Researcher: The target is a PRC-barrel domain-containing protein from Nostocales, with this sequence: MFSIGDYVLNQKTGHLGKVVGYGNSLANNVDITTLRVIVTETANSQKQVFIVEDEVSRWVRWSVV

The starting antibody Fv, with its heavy (HC) and light (LC) chains each numbered sequentially, is: VH: EVQLQESGTELVKPGASVKISCKASGYLSEEDVIHWVKQRPEQGLEWIGYIIPFNGETKYNEKFKVKATLTADQSSSTAYMQLNSLTSEDSAVYFCKRANMLEVSADYWGQGTTLTVSS VL: DIELTQSPSSLSASLGGKVTITCKASQDISKYLGWYQHKPGKGPRLLIHYSYKLLPGIPSRFRGSGSGRDYSFSISNLEGGDIATYYCLQTHSGQTFGGGTKLEIK

The predicted pose of the binder on its target:
């Protein structure tokens, strides 16, 4: 579905980032495939870089804007 | 404070070519995209294409793929658009726009370059 | 190439009123659609991306909606500062601007 390096948008949280991998999560006894996304946010004039991991279905491919 | 600076207004004859520059302030990362947009009076805005200066990737509106050539000099943070075989239909204001794949609020427009093609 | 049909081409409305602008794509663009405001003598300003998401600093009286091929943009509580030309922009495959809507307030 997504490749490493793809740009993606989380439809629920609004996070915009770059795919770095896949993962798994156990939610309500169901194994759910997750997407691991590196996100950059600016807070108080400081850039912070972190991973957002969420179910694959919450992400869409982000087109060049 | 100025994010993009375009080259100045051009007055040219039909059949000529012109090269418009767009200099960005600061470093252009792999996520930075330079778009070109044409504005004619009463015609609105038309997207011409983009270039990613970091790697040279381009994409064109099919309508402009013969008319326009997009290039960039990453070391000077400058994008270029060459317009060929000019006609009166090419008379317009041309904007460059800087976007960023990871920051949607990064939406910066140049001041516009007015091109007049007259006999 | 993807075509966008933007309607209407011009509008006239009263201060405090509401206007709605539509944009229809020639194919499914999966919400990859933004809305721009363009005032004379100024550069265009992005108001909305991904069909409905407001850019930071844009008042909530601006709204976007839609999916598939059919998209809508509205401005409530119209102010004199809203006089502009508005454009939809698809970013699904390449980019395409709609034809624009000139808004006048009387």
């Amino acid at each position: 579905m997504f490749s490493i390096g793809d740009y993606v948008l989380n439809q629920k949280t609004g996070h915009l980032g770059k795919v770095v991998g896949y993962g798994n999560s156990l939610a309500n006894n169901v194994d759910i495939t997750t997407l691991r996304v590196i996100v950059t946010e600016t807070a108080n004039s400081q850039k912070q870089v972190f991973i957002v991991e969420d179910e694959v279905s919450r992400w869409v491919r982000w087109s060049v804007v | 404070e100025v994010q993009l600076q375009e080259s100045g207004t051009e007055l040219v004859k039909p059949g000529a070519s012109v090269k418009i520059s767009c200099k960005a302030s600061g470093y252009l990362s792999e996520e930075d995209v330079i778009h070109w947009v044409k504005q004619r009076p009463e015609q609105g805005l038309e997207w011409i294409g983009y270039i990613i200066p970091f790697n040279g990737e381009t994409k064109y509106n099919e309508k402009f793929k013969v008319k326009a050539t997009l290039t960039a000099d990453q070391s000077s943070s400058t994008a270029y658009m060459q317009l060929n075989s000019l006609t009166s239909e090419d008379s317009a204001v041309y904007f460059c726009k800087r976007a960023n794949m990871l920051e949607v609020s990064a939406d910066y427009w140049g001041q516009g370059t007015t091109l007049t093609v007259s006999s | 190439d993807i075509e966008l049909t933007q309607s209407p081409s011009s509008l006239s409305a009263s201060l405090g009123g509401k206007v709605t602008i539509t944009c229809k794509a020639s194919q499914d663009i999966s919400k990859y659609l933004g809305w721009y405001q363009h005032k004379p003598g100024k550069g265009p300003r992005l108001l909305i991306h991904y069909s409905y998401k407001l850019l930071p600093g844009i008042p909530s009286r601006f709204r976007g909606s839609g999916s598939g091929r059919d998209y809508s943009f509205s401005i409530s509580n119209l102010e004199g500062g809203d006089i502009a030309t508005y454009y939809c922009l698809q970013t699904h495959s390449g980019q395409t601007f709609g034809g624009g809507t000139k808004l006048e307030i009387k």

Modeller: All the structures and binding outcomes here are computed predictions, not measurements.

Researcher: Is HC Glu103 to Asp, together with LC Thr91 to Ser, predicted to improve on the starting design?

Modeller: No, they are roughly equal. HC Glu103 only grazes target Leu16, whereas Asp hydrogen-bonds to target Thr42. LC Ser91 lacks the backbone hydrogen bond that Thr makes to target Ser63, and HC Ala99 loses touch with target Val65. Gains and losses may cancel. The starting design remains the parent, the best so far and the base for each trial.

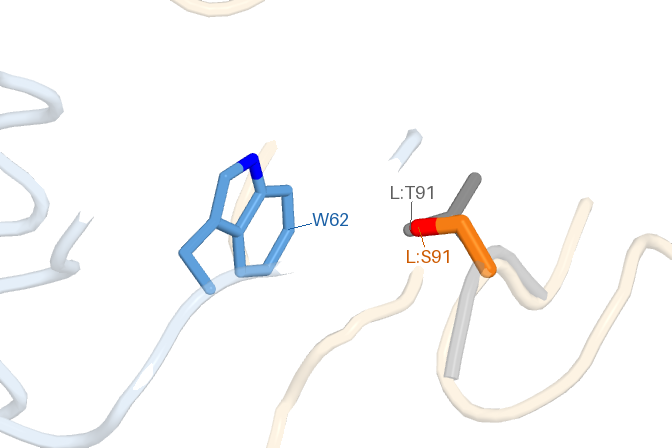
LC Thr91 to Ser near target Trp62, with the old binder overlaid on the new pose, the old side chain gray, the new one orange and target residues blue. These views use one predicted model apiece and draw its polar contacts as dashes; the text goes by what most predictions agree on, which may be fewer bonds.

Researcher: Do HC Glu31 to Ile and HC Ala99 to Asp raise predicted affinity?

Modeller: No, they reduce it, and the variant has no reliable pose. Ile cannot make HC Glu31's side-chain hydrogen bond to target Tyr7, and Asp puts a charge where HC Ala99 meets the nonpolar target Val65. Either could be responsible, and neither is kept.

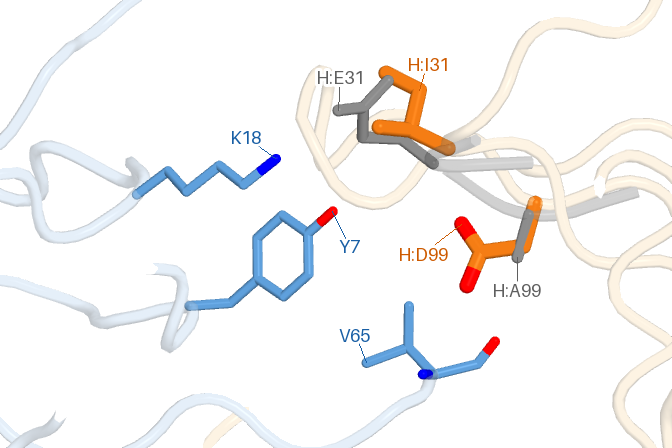
HC Glu31 to Ile and HC Ala99 to Asp, overlaid on the parent's pose by target Tyr7, Lys18 and Val65.

Researcher: Would HC Glu31 to Asp with LC Lys53 to Pro be a gain or a loss?

Modeller: A large predicted gain. HC Asp31 still hydrogen-bonds to and rests against target Tyr7, and adds a salt bridge to target Lys18. LC Pro53 sits against target Gly14, which Lys only brushes. HC Leu102 also forms a backbone-to-backbone hydrogen bond with target Thr40, though HC Met101 loses its bond to target Trp62. The shorter acid may place its charge better, but the edits share the credit. This becomes the parent.

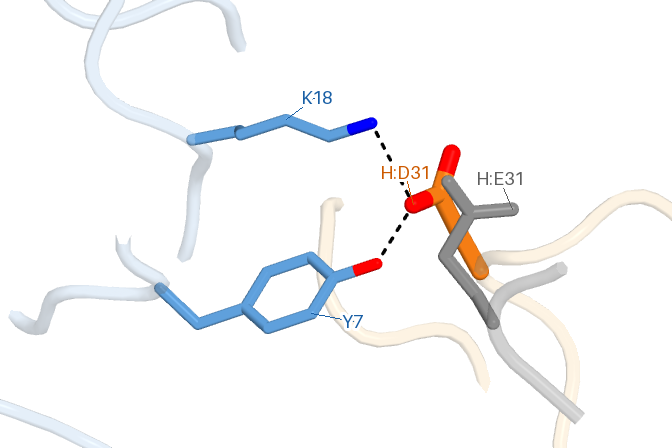
HC Glu31 to Asp beside target Tyr7 and Lys18.

Researcher: True or false: HC His35 to Gln plus HC Leu102 to Val would boost affinity.

Modeller: False; predicted affinity stays level. HC Gln35 gives up the histidine's packing and hydrogen bond with target Val65. HC Val102 no longer packs against target Thr40, but keeps the backbone bond to it and still covers target Tyr7, Gly17 and Lys18. The lost contacts seem dispensable here. The parent stands.

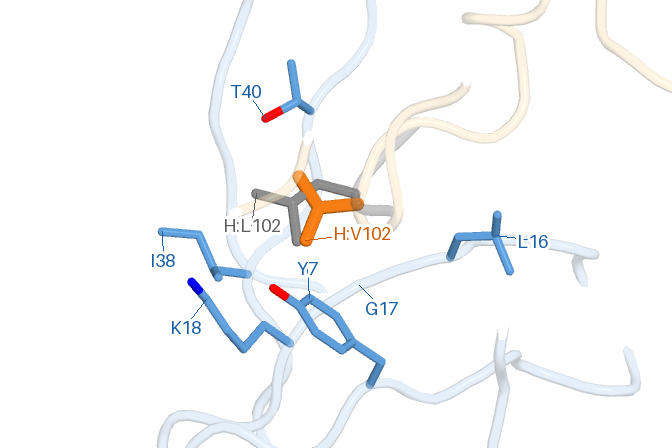
HC Leu102 to Val among target Tyr7, Leu16, Gly17, Lys18, Ile38 and Thr40.

Researcher: What happens to binding when HC Val33, Met101 and Leu102 all become Ile?

Modeller: It probably deteriorates sharply, and no dependable pose emerges. In the parent, HC Val33 touches target Val64, HC Met101 lies across target Tyr7, Trp62, Val64 and Val65, and HC Leu102 adjoins it. Ile is still hydrophobic, but branches close to the backbone and may not fit where flexible Met does. No single edit can be blamed, and all are dropped.

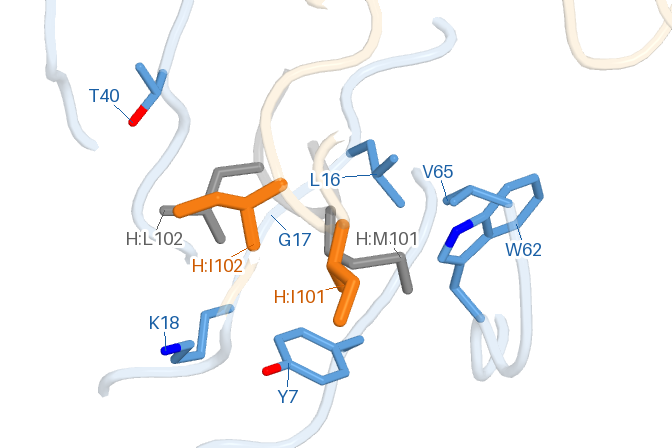
HC Met101 to Ile and HC Leu102 to Ile, with target residues including Tyr7, Thr40, Trp62 and Val65.

Researcher: Is HC Glu103 to Val expected to beat the parent?

Modeller: No, it is a step backward. In this parent, HC Glu103 lies against target Thr40 and Glu41 and hydrogen-bonds to Thr42, including its backbone. Val makes no lasting contact, and HC Leu102's backbone bond to target Thr40 goes too. A polar side chain here seems to anchor the loop, which fits the earlier tolerance of Asp. Glu stays.

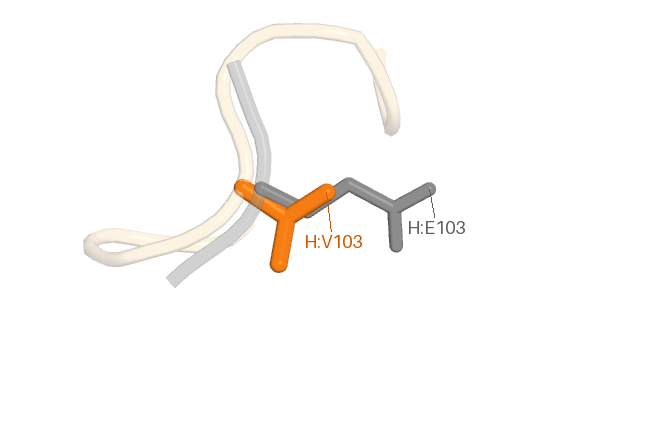
HC Glu103 to Val, with the old binder overlaid on the new pose and no target residue near enough to draw.

Researcher: Is LC Tyr50 to Phe an affinity-raising edit?

Modeller: No, predicted affinity is about the same. Removing the hydroxyl costs a hydrogen bond to target Gln11, and contact with target Val60 and Trp62 fades. The ring still lies on target Leu9 and Gln11, which apparently suffices. The parent keeps Tyr.

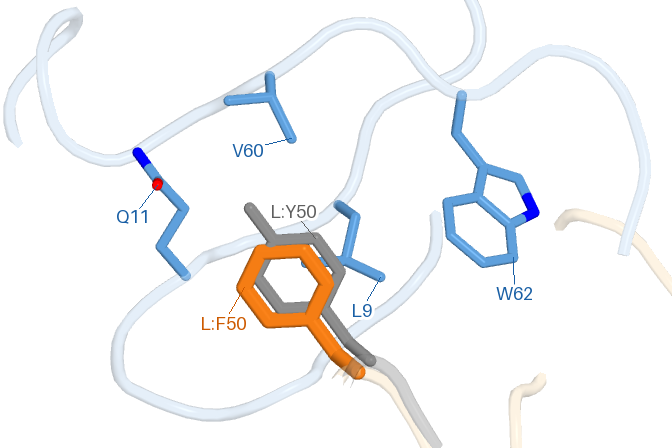
LC Tyr50 to Phe among target Leu9, Gln11, Val60 and Trp62.

Researcher: Gain or loss for HC Asp31 to Asn, HC Val33 to Leu and LC Tyr52 to Trp?

Modeller: A large predicted loss. HC Asn31 holds on to target Tyr7 but, being neutral, cannot form the salt bridge to target Lys18. HC Leu33 touches target Val64 as Val does. LC Trp52 loses the tyrosine's hydrogen bond to the backbone of target Gln11, and HC Leu102 and Glu103 slip from target Thr40. The missing polar links are plausible causes, though their effects cannot be separated. None of the edits is retained.

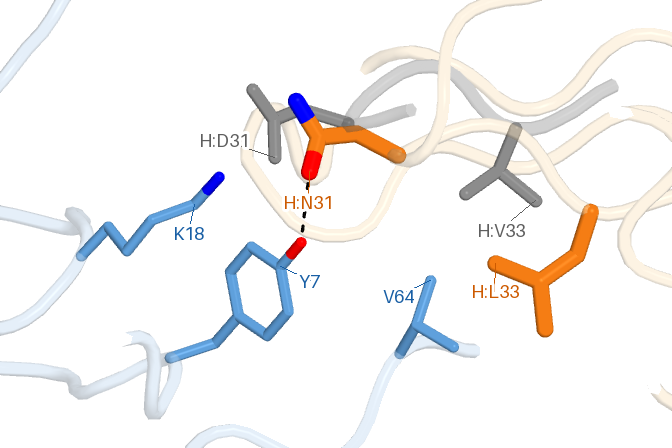
HC Asp31 to Asn and HC Val33 to Leu, with target Tyr7, Lys18 and Val64.

Researcher: True or false: LC Gln95 to Pro would strengthen binding.

Modeller: True, predicted affinity goes up. Gln hydrogen-bonds to the backbone of target Val65, whereas Pro packs against that residue. Nonpolar contact seems to suit this valine, and Pro may also stiffen the loop. The gain comes even though LC Tyr50 loses its hydrogen bond to target Gln11. This is the new parent.

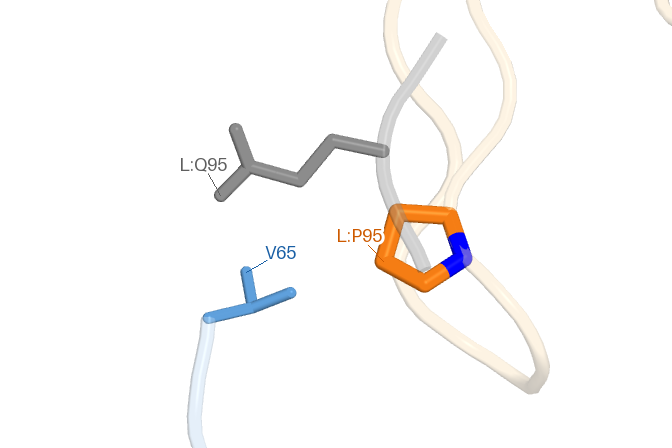
LC Gln95 to Pro beside target Val65.

Researcher: What happens with HC Asp31 to Tyr, HC Tyr50 to Pro and LC His49 to Arg?

Modeller: Binding probably falls steeply, and the modelled pose is too uncertain to read. The edits remove the acid facing target Lys18, replace the ring on target Val64 with a proline that could distort its strand, and put a long, charged side chain where LC His49 meets target Leu9, Gly14 and Trp62. Any of these might hurt, and the parent is unchanged.

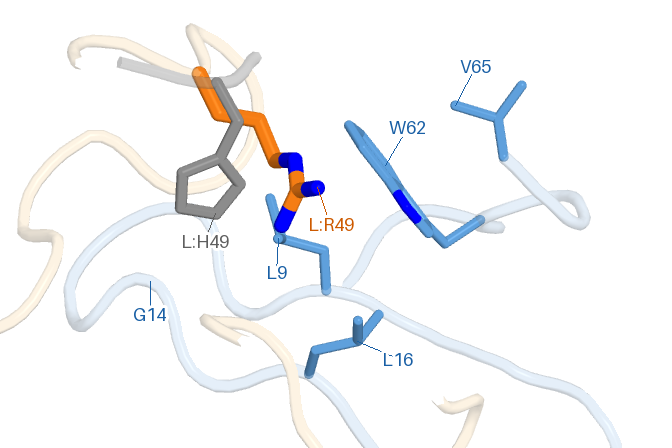
LC His49 to Arg, overlaid on the parent's pose by target Leu9, Gly14, Leu16, Trp62 and Val65.

Researcher: Does the prediction put HC His35 to Tyr with LC Tyr50 to Gln ahead of the parent?

Modeller: No, far behind. HC Tyr35 reaches target Val64 as well as Val65, but LC Gln50 abandons the ring's packing on target Leu9 and Gln11 and only skims Val60 and Trp62. The pose shifts, and HC Leu102 lets go of target Thr40. Since Phe is tolerated at LC position 50, losing the ring is a reasonable suspect, though the bulkier HC Tyr35 could also displace the binder. Both are discarded.

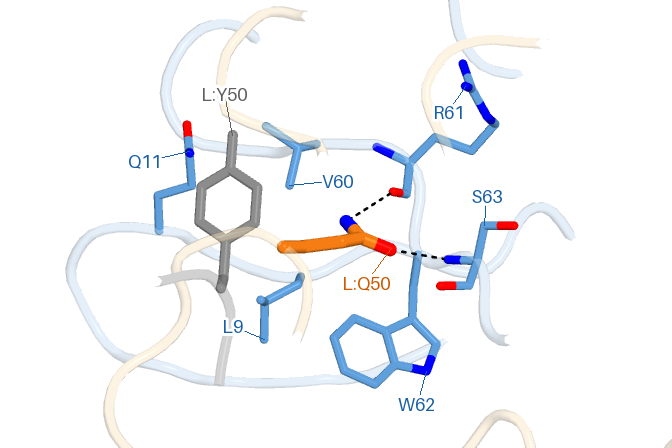
LC Tyr50 to Gln with target Leu9, Gln11 and Val60 through Ser63.

Researcher: Does LC Tyr52 to His increase affinity?

Modeller: No, the prediction is essentially unchanged. His makes the hydrogen bond to the backbone of target Gln11 just as Tyr does, so either polar ring seems to serve. Tyr stays.

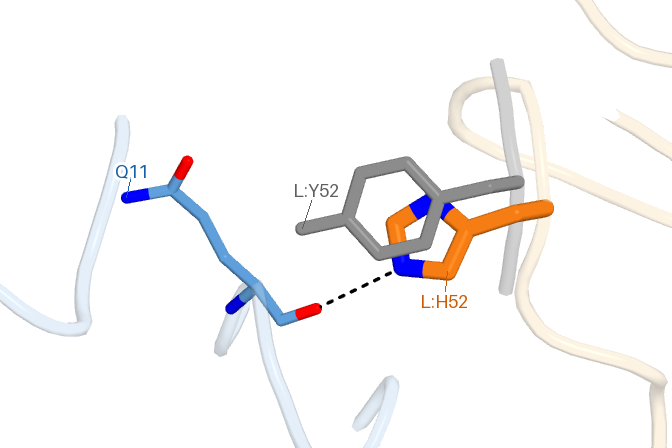
LC Tyr52 to His beside target Gln11.

Researcher: Would HC Val33 to Ile with HC Leu102 to Lys be a gain or a loss?

Modeller: A heavy loss in predicted binding. HC Ile33 still touches target Val64. HC Lys102 keeps the backbone bond to target Thr40, but loses packing on that residue and on target Tyr7, and brings a positive charge beside target Lys18. Repulsion is plausible, yet HC Ile33 appears in an earlier poor variant too and cannot be cleared. Neither carries forward.

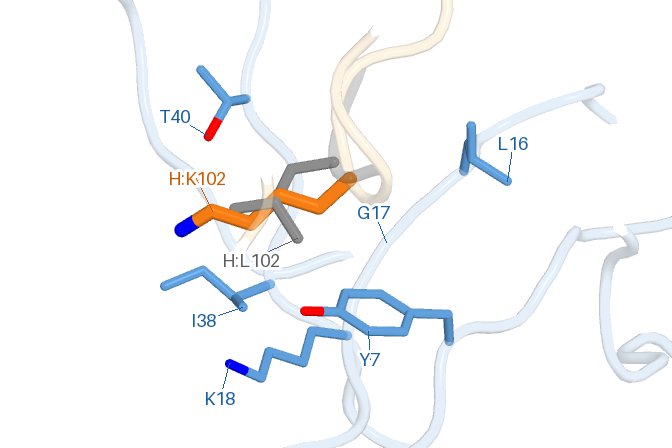
HC Leu102 to Lys among target Tyr7, Leu16, Gly17, Lys18, Ile38 and Thr40.

Researcher: True or false: HC Ile34 to Met, HC Tyr50 to Leu and LC Pro53 to Leu would boost affinity.

Modeller: True, the predicted affinity rises. LC Pro53 hardly reaches target Gln11 in this parent, while Leu settles against target Leu9, Gln11 and Gly14. HC Leu50 contacts target Val65 as well as the Val64 that Tyr touches, and HC His35 gains a hydrogen bond to the backbone of target Val64. HC position 34 has no stable target contact before or after. Fuller hydrophobic packing is the likely reason, though no edit is isolated. All three join the parent.

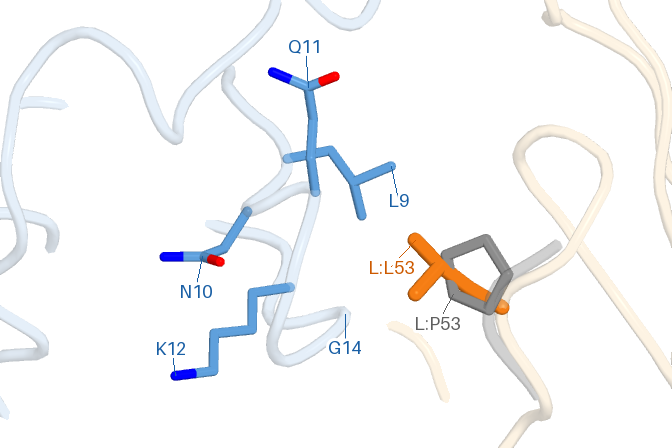
LC Pro53 to Leu with target Leu9, Asn10, Gln11, Lys12 and Gly14.

Researcher: What happens to binding when the binder carries HC Asp31 to Tyr alone?

Modeller: It probably deteriorates. Tyr packs against target Tyr7 and Lys18 and hydrogen-bonds to the lysine, but Asp's salt bridge and its hydrogen bond to target Tyr7 are gone. Neighboring HC Glu30 loses its own salt bridge to target Lys18. Charge pairing appears to matter more than bulk here, so Asp stays.

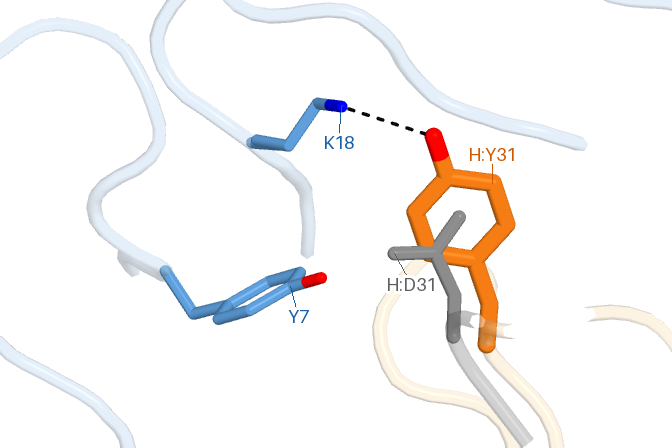
HC Asp31 to Tyr beside target Tyr7 and Lys18.

Researcher: Which design is best overall?

Modeller: The current parent, with HC Asp31, Met34 and Leu50 and LC Leu53 and Pro95. It is predicted to bind far better than the start, with a confidently modelled interface. Its sequence is: VH: EVQLQESGTELVKPGASVKISCKASGYLSEDDVMHWVKQRPEQGLEWIGLIIPFNGETKYNEKFKVKATLTADQSSSTAYMQLNSLTSEDSAVYFCKRANMLEVSADYWGQGTTLTVSS VL: DIELTQSPSSLSASLGGKVTITCKASQDISKYLGWYQHKPGKGPRLLIHYSYLLLPGIPSRFRGSGSGRDYSFSISNLEGGDIATYYCLQTHSGPTFGGGTKLEIK

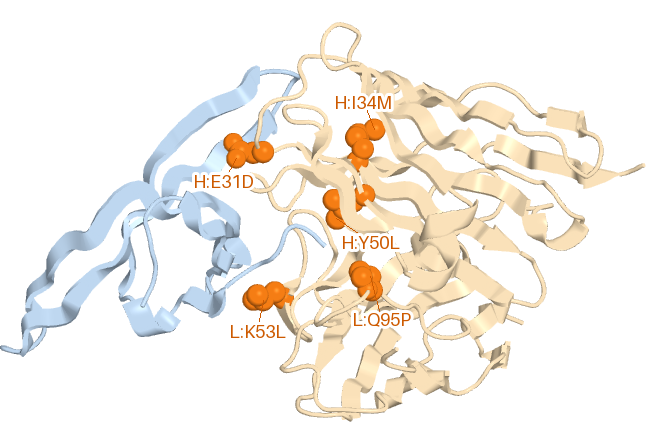
The whole final complex, with the target pale blue, the binder pale orange and side chains that differ from the start as orange spheres.

Researcher: What does this target want from a binder?

Modeller: The predictions favor acids at HC positions 30 and 31 facing target Lys18, and a hydrogen-bonding acid at HC 103 by target Thr42. They favor hydrophobic HC Met101 and Leu102 along the surface from target Trp62 to Thr40, with the backbone bond to Thr40 intact. Target Val64 and Val65 suit nonpolar partners such as HC Val33, HC Leu50 and LC Pro95. Around target Leu9 and Gln11, the preference is for an aromatic ring at LC 50, a hydrogen-bond donor at LC 52 and Leu at LC 53.

The clearest things to avoid are Tyr at HC 31 and Val at HC 103, each predicted to weaken binding on its own. Larger residues at HC 33, Lys at HC 102 and Gln at LC 50 also look unfavorable, though that evidence comes only from combined edits.